Mutating a nanobody against a Bacillaceae SCP2 domain-containing protein

The target is an SCP2 domain-containing protein from Bacillaceae. Its site combines helical surface with a strand and a loop, and the binder is a 115-residue nanobody.

Target sequence: MSVENAFQELQLKMNAQPEGIQRLNAVYQFNLNDDKVYQFAFHEGQVEMAEGEGKSPDCTLQLSDENVLKMIEGNFNTTMAYMTGKLKVKGDIGLALKLQSALEKYQ

Starting nanobody: QLQLVESGGGLVQAGGSMRLSCAASRNIDLYAVGWHRQAPGKQRELVAKIFLGITIYADSVKGRFTISRDNTKNTVYLQMNSLKVEDTAVYYCAARYYNGDEEYWGQGTQVTVSS

Here is the predicted structure of the unmutated complex.
């Protein structure tokens, strides 16, 4: 499954069942392989996904395409990935941990 | 601006135990803190790291070494059990703020394991 397809599917799941994202209120940016960039903007129980850097991110996650797919699938620990160099975080690491907790509700 | 001071090294017989301490000059709650070692003629290697309650270990020390943190004393420990001659090295403490680029290093403490 491509990253773009996985992100689109996740956006649909979250907006269909918004209770798992009610506490998220931030813009997350994903910097992936080959300079690909995606943003997820969470606000009031909704999420908008877009390619590119159109919004000012509160938390930027730099990781591989493979690892972002693992994150969506539930095979990813944010703190471990940070400690092993598989993930770089700009901004508040608490937002990255909140995202991980929210994703667990859609796996 | 963060200062790290290692202590607890010395001479120990193979099979013995030793505990290293890394004292920090300020709060290290949001720092990833690790122990590295460098044997004579070898590259420095990671031994153990701790951040937010998660620990990782080099394969060569798993089951024998334990990293822990006492945040009330701004101190990180390395408990080394079942020591081998191959564990002989200078041990360094290193720390990095979770989203920072700077890594801070101590001066090192010598551990010598005799057979």

The target site comprises helical Thr79, Met80, Tyr82, Met83, Thr84, Ile93 and Leu97, strand residue Val89, and loop residues Gly91 and Asp92. Numbering is sequential along each chain, without an antibody scheme. All structures and binding outcomes here are computed, and none has been measured. Each variant mutates the reference, meaning the best nanobody so far.

1. Binder Arg96, in CDR3, has no steady contact with the target. Is the Arg96→Lys variant a poorer binder than the reference? Prediction: No, an about equivalent binder. Lys96 also lacks steady contact, which probably explains why exchanging these positive side chains matters little. The reference stays.

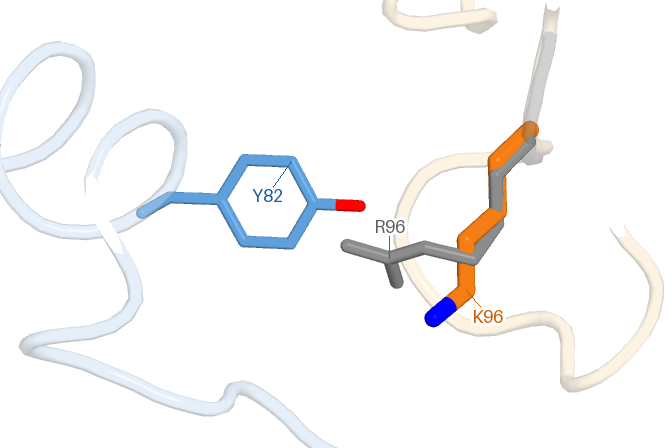
Arg96→Lys, with the old side chain in gray, the new one in orange and target Tyr82 in blue. Dashes in these pictures mark polar contacts in a single prediction; only those that persist from model to model count as bonds in the text.

2. Binder Ala32, in CDR1, grazes target Tyr82; binder Ile56, in CDR2, rests against target Met80 and Met83; and binder Arg96 has no steady partner. Does Ala32→Leu + Ile56→Leu + Arg96→Lys leave binding unchanged? Prediction: No, binding goes up. Leu32 lies against target Tyr82 and Met83, Leu56 keeps both methionine contacts, and Lys96 brushes Tyr82. Added hydrophobic packing at position 32 is a plausible cause, though these mutations come together. This variant becomes the reference.

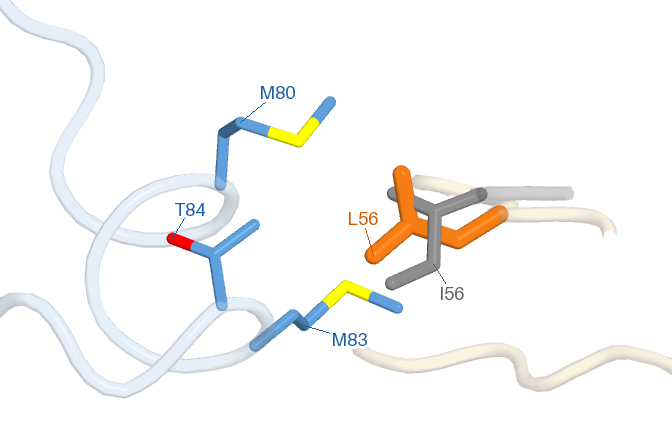
Ile56→Leu with target Met80, Met83 and Thr84.

3. Binder Tyr98, in CDR3, packs against target Tyr82 and Ile93. Its backbone hydrogen-bonds to Tyr82, and its hydroxyl to the target backbone at Gly91 and Ile93. What happens to affinity when Tyr98→Trp is introduced? Prediction: Affinity falls. The nanobody can no longer be placed reliably. Tryptophan is bulkier and lacks the hydroxyl, so it probably cannot reproduce tyrosine's bonds.

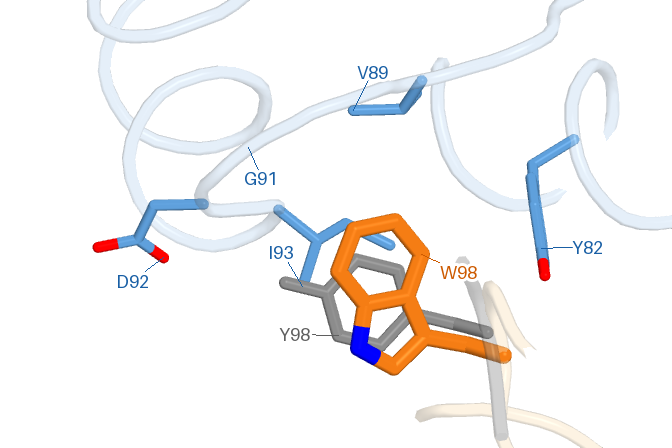
Tyr98→Trp with target Tyr82, Val89, Gly91, Asp92 and Ile93.

4. Binder Asn99, in CDR3, hydrogen-bonds to the backbone of target Gly91. Is the Asn99→Ser variant worse at binding than the reference? Prediction: No, it is better. The backbone of Ser99 bonds to target Lys90, and binder Tyr98 gains packing against target Val89. The smaller side chain may let CDR3 settle closer. Ser99 is carried forward.

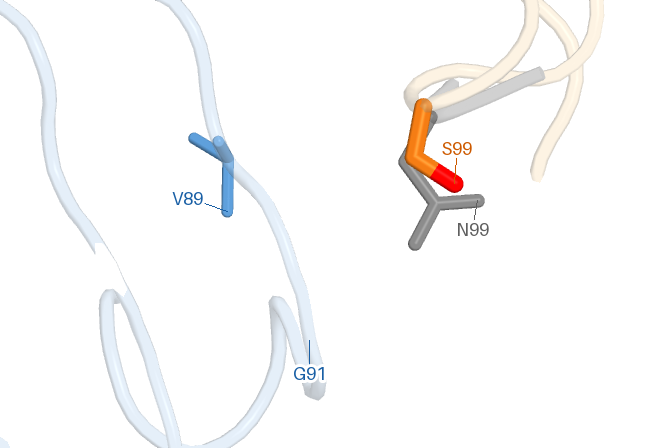
Asn99→Ser with target Val89 and Gly91.

5. Binder Tyr98 now contacts target Tyr82, Val89, Gly91 and Ile93. Is the Tyr98→Val variant a poorer binder than the reference? Prediction: Yes, a far poorer binder. No dependable complex emerges. A short, branched side chain presumably supplies neither the ring's packing nor the hydroxyl's hydrogen bonds.

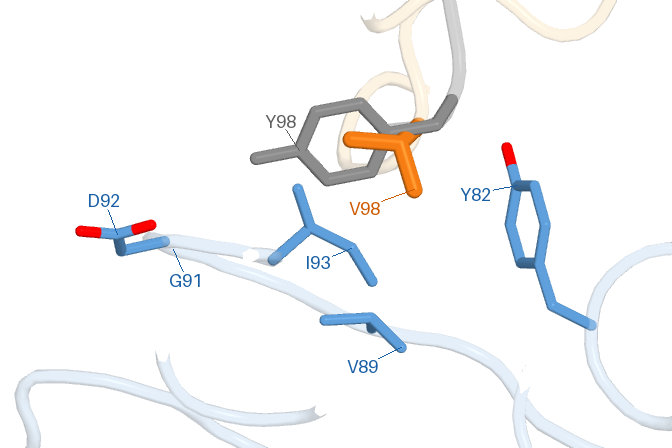
Tyr98→Val with target Tyr82, Val89, Gly91, Asp92 and Ile93.

6. Binder Lys49, in CDR2, leans on target Met83 and hydrogen-bonds to its backbone. Does Lys49→Met leave binding unchanged? Prediction: No, binding goes down sharply. The bound arrangement becomes uncertain. Methionine has a similar shape but no amino group to donate a hydrogen bond, suggesting that lysine's polar tip matters.

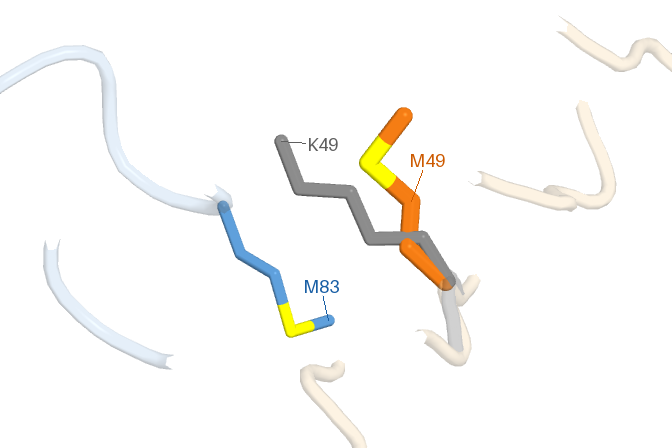
Lys49→Met, laid onto the earlier design's pose, with target Met83.

7. Binder Ile54, in CDR2, sits against target Thr79 and Met83. What happens to affinity when Ile54→Gly is introduced? Prediction: Affinity holds roughly steady. Gly54 only skims target Thr79, Met80 and Met83. The contacts do not explain this tolerance; perhaps glycine's backbone freedom offsets the lost packing. The reference keeps Ile54.

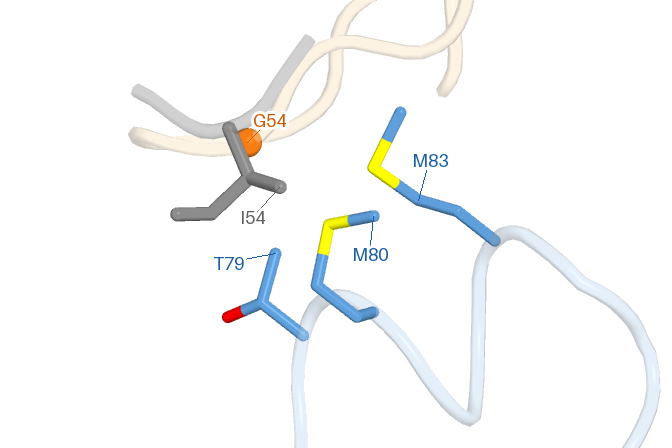
Ile54→Gly with target Thr79, Met80 and Met83.

8. Binder Leu52, in CDR2, makes only glancing contact with target Thr79, Ile93 and Leu97. Is the Leu52→Val variant worse at binding than the reference? Prediction: Yes, it is much worse. The model finds no trustworthy placement. Such light contacts do not account for the loss, although leucine may help shape the loop.

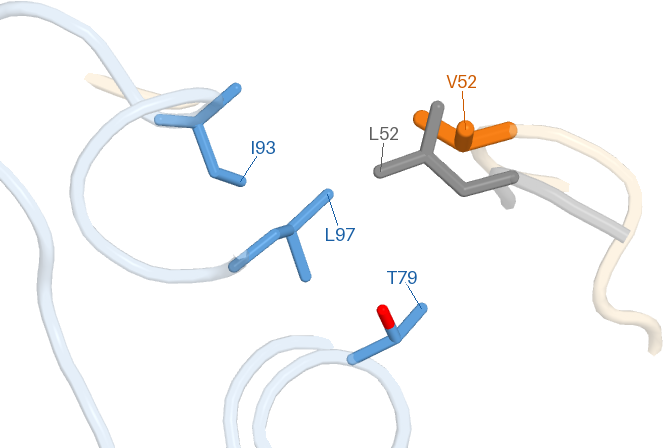
Leu52→Val with target Thr79, Ile93 and Leu97.

9. Binder Lys96 just reaches target Tyr82. Is the Lys96→Trp variant a poorer binder than the reference? Prediction: Yes, a far poorer binder. Its position on the target is unresolved. Since arginine and lysine both serve here, the rigid indole may crowd its neighbours, or the positive charge may be missed.

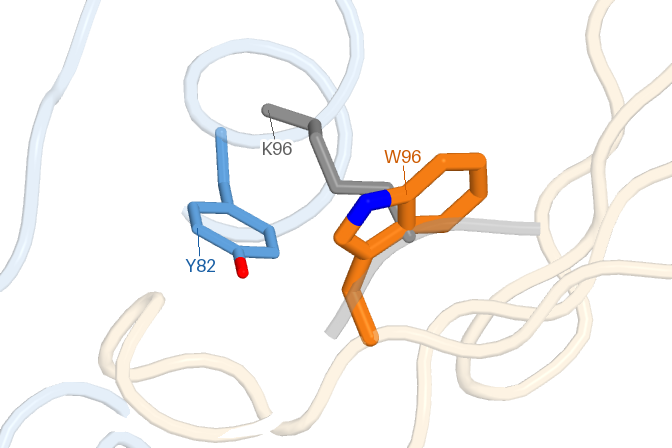
Lys96→Trp with target Tyr82.

10. Binder Phe51, in CDR2, nestles against target Tyr82, Met83 and Ile93. Does Phe51→Met leave binding unchanged? Prediction: No, binding goes down steeply. Met51 retains target Tyr82 and Met83 and adds Thr79, but loses Ile93. A flexible chain seems to span this hydrophobic patch less well than a flat ring.

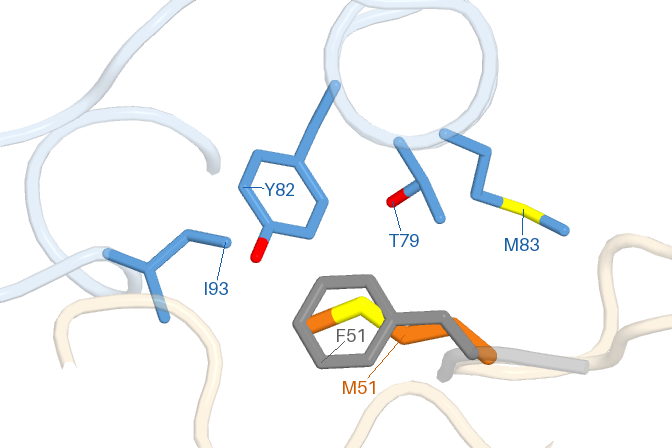
Phe51→Met with target Thr79, Tyr82, Met83 and Ile93.

11. Binder Leu30 (CDR1) and Tyr97 (CDR3) lightly touch target Ile93 and Tyr82 respectively, while binder Tyr98 has its ring packing and hydrogen bonds. What happens to affinity when Leu30→Arg + Tyr97→Phe + Tyr98→His is introduced? Prediction: Affinity falls. Arg30 forms a salt bridge with target Asp92, and Phe97 still grazes Tyr82. His98 keeps the backbone bond to target Tyr82 and packs against Tyr82, Asp92 and Ile93, but loses Val89 and the bonds to Gly91 and Ile93. Those losses may outweigh the salt bridge, though no mutation is tested alone.

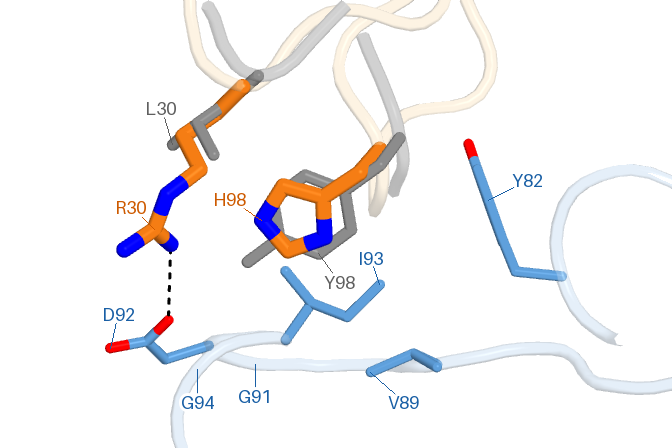
Tyr98→His and Leu30→Arg with target Tyr82, Val89 and Gly91 through Gly94.

12. Binder Leu56 rests on target Met80 and Met83. Is the Leu56→Phe variant worse at binding than the reference? Prediction: Yes, it is much worse. Phe56 leaves both methionines and meets target Thr84 instead, suggesting that the ring does not fit where leucine does.

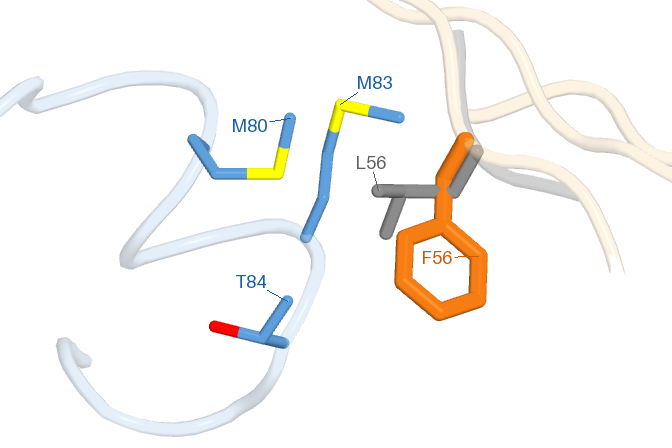
Leu56→Phe with target Met80, Met83 and Thr84.

13. Binder Phe51 bridges target Tyr82, Met83 and Ile93. Is the Phe51→Leu variant a poorer binder than the reference? Prediction: Yes, a far poorer binder. No reliable docking results. Together with the methionine variant, this suggests that hydrophobicity is insufficient without the ring's size and shape.

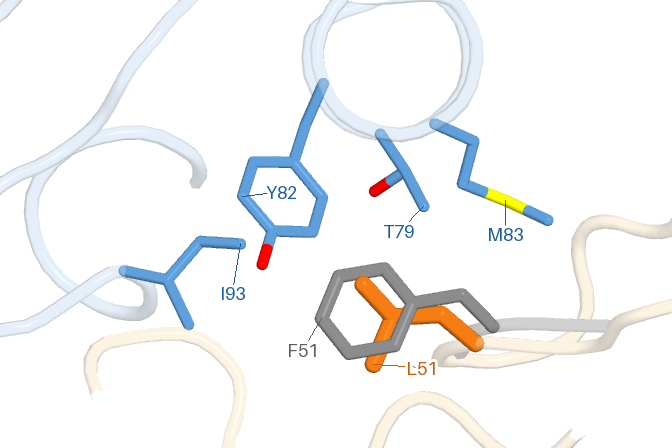
Phe51→Leu with target Thr79, Tyr82, Met83 and Ile93.

14. Binder Leu56 contacts target Met80 and Met83. Does Leu56→Ile, a return to the starting residue, leave binding unchanged? Prediction: No, binding goes up. Ile56 touches the same methionines, so the contacts offer no explanation, though its branching may fit them more snugly. This also suggests that variant 2 gains despite its Leu56. Ile56 joins the reference.

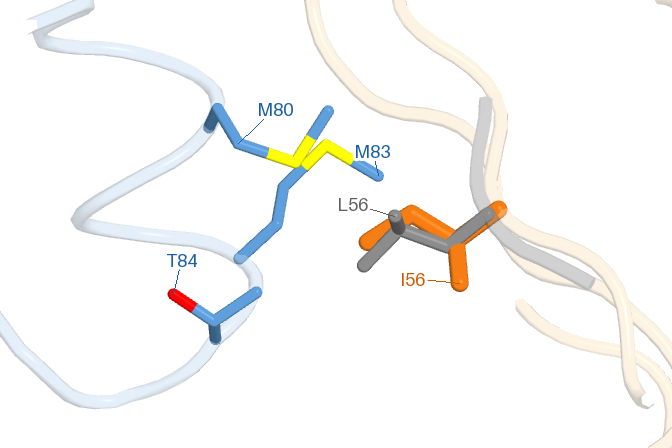
Leu56→Ile with target Met80, Met83 and Thr84.

15. Binder Ile56 now lies against target Met80 and Met83. What happens to affinity when Ile56→Val is introduced? Prediction: Affinity falls. Val56 reaches both methionines and shares isoleucine's branching, but with one carbon fewer it probably fills the space less completely.

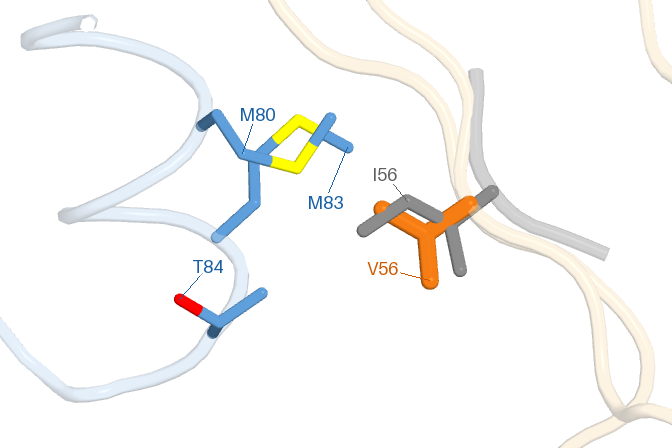
Ile56→Val with target Met80, Met83 and Thr84.

16. Binder Leu32, Phe51 and Tyr98 all press on target Tyr82; the first two also meet Met83, and the last two Ile93. Is the Leu32→Ile + Phe51→Tyr + Tyr98→Phe variant worse at binding than the reference? Prediction: Yes, it is much worse. The complex is too uncertain to assign contacts. Altered branching at 32, an added hydroxyl at 51 or the missing hydroxyl at 98 could each contribute.

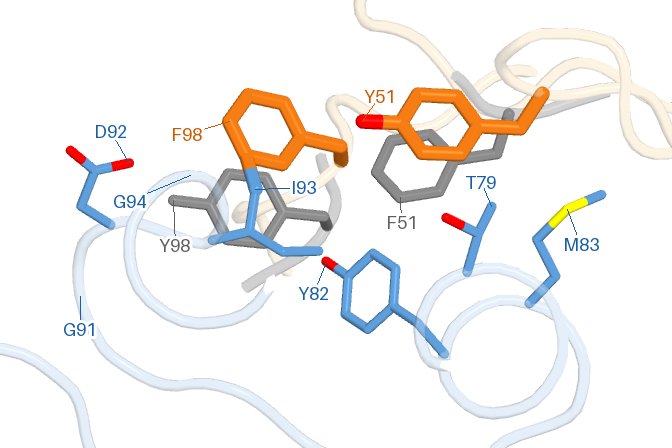
Tyr98→Phe and Phe51→Tyr with target Thr79, Tyr82, Met83 and Gly91 through Gly94.

17. Binder Leu52 skims target Thr79, Ile93 and Leu97. Is the Leu52→His variant a poorer binder than the reference? Prediction: Yes, a far poorer binder. No convincing bound position appears. A polar ring may suit these largely nonpolar surroundings badly, and the valine variant suggests that shape also counts.

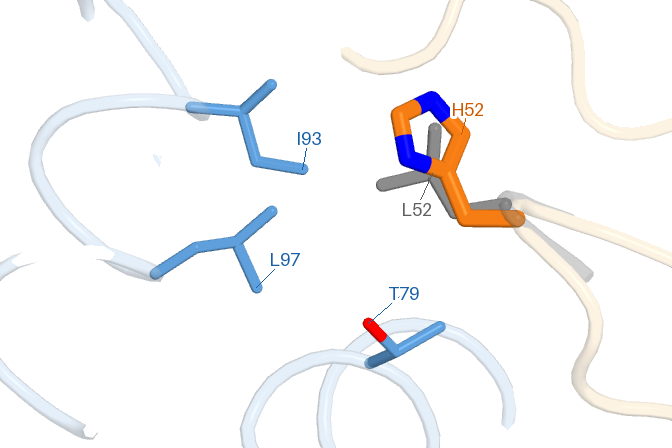
Leu52→His with target Thr79, Ile93 and Leu97.

18. Binder Leu52 has the same faint contacts with target Thr79, Ile93 and Leu97. Does Leu52→Gln leave binding unchanged? Prediction: No, binding goes down sharply. The placement is again unreliable. Taken with valine and histidine, glutamine suggests a need for leucine's shape and nonpolar character together, which the contacts alone do not explain.

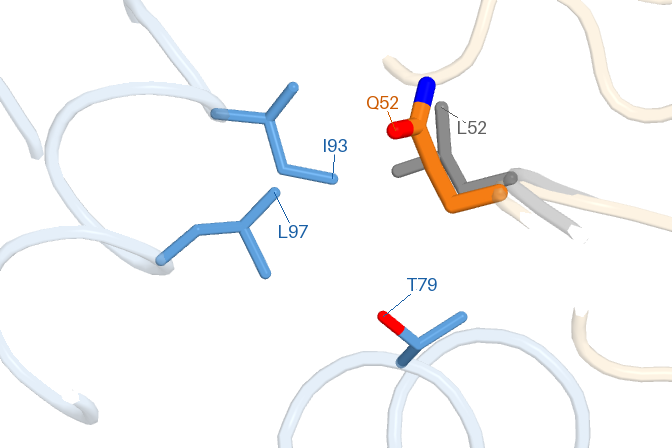
Leu52→Gln with target Thr79, Ile93 and Leu97.

The best design is variant 14, which differs from the start by Ala32→Leu + Arg96→Lys + Asn99→Ser. It is predicted to bind far better than the starting nanobody, and its interface is modelled with moderate confidence.

Final nanobody: QLQLVESGGGLVQAGGSMRLSCAASRNIDLYLVGWHRQAPGKQRELVAKIFLGITIYADSVKGRFTISRDNTKNTVYLQMNSLKVEDTAVYYCAAKYYSGDEEYWGQGTQVTVSS

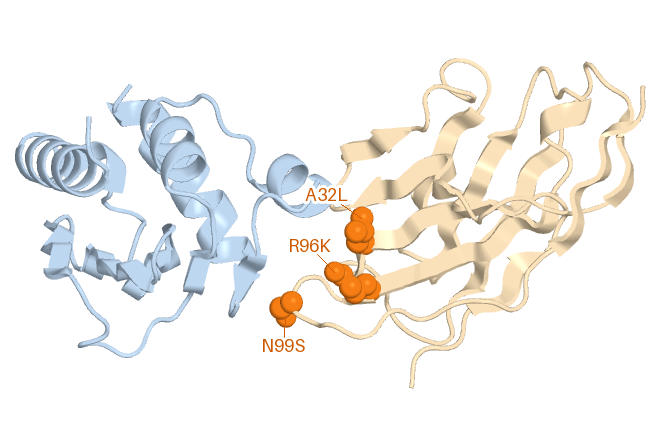
The final complex, with the target in pale blue, the binder in pale orange and side chains that differ from the start as orange spheres.

The predictions favor a binder that fits hydrophobic side chains closely around target Met80, Tyr82, Met83 and Ile93 while hydrogen-bonding to the nearby backbone. On the nanobody, that means a phenylalanine ring at 51, isoleucine at 56 ahead of leucine, valine or phenylalanine, and probably leucine at 32, which is never tested alone. Lys49 and Tyr98 each combine packing with a polar tip that bonds to the target backbone, and a small serine at 99 appears to help Tyr98 seat.

Binder position 54 tolerates glycine, and 96 accepts lysine or arginine. The predictions argue against tryptophan at 96, removing the amino group at 49, and replacing Phe51 or Tyr98. They also favor keeping Leu52, however little of the target it seems to touch.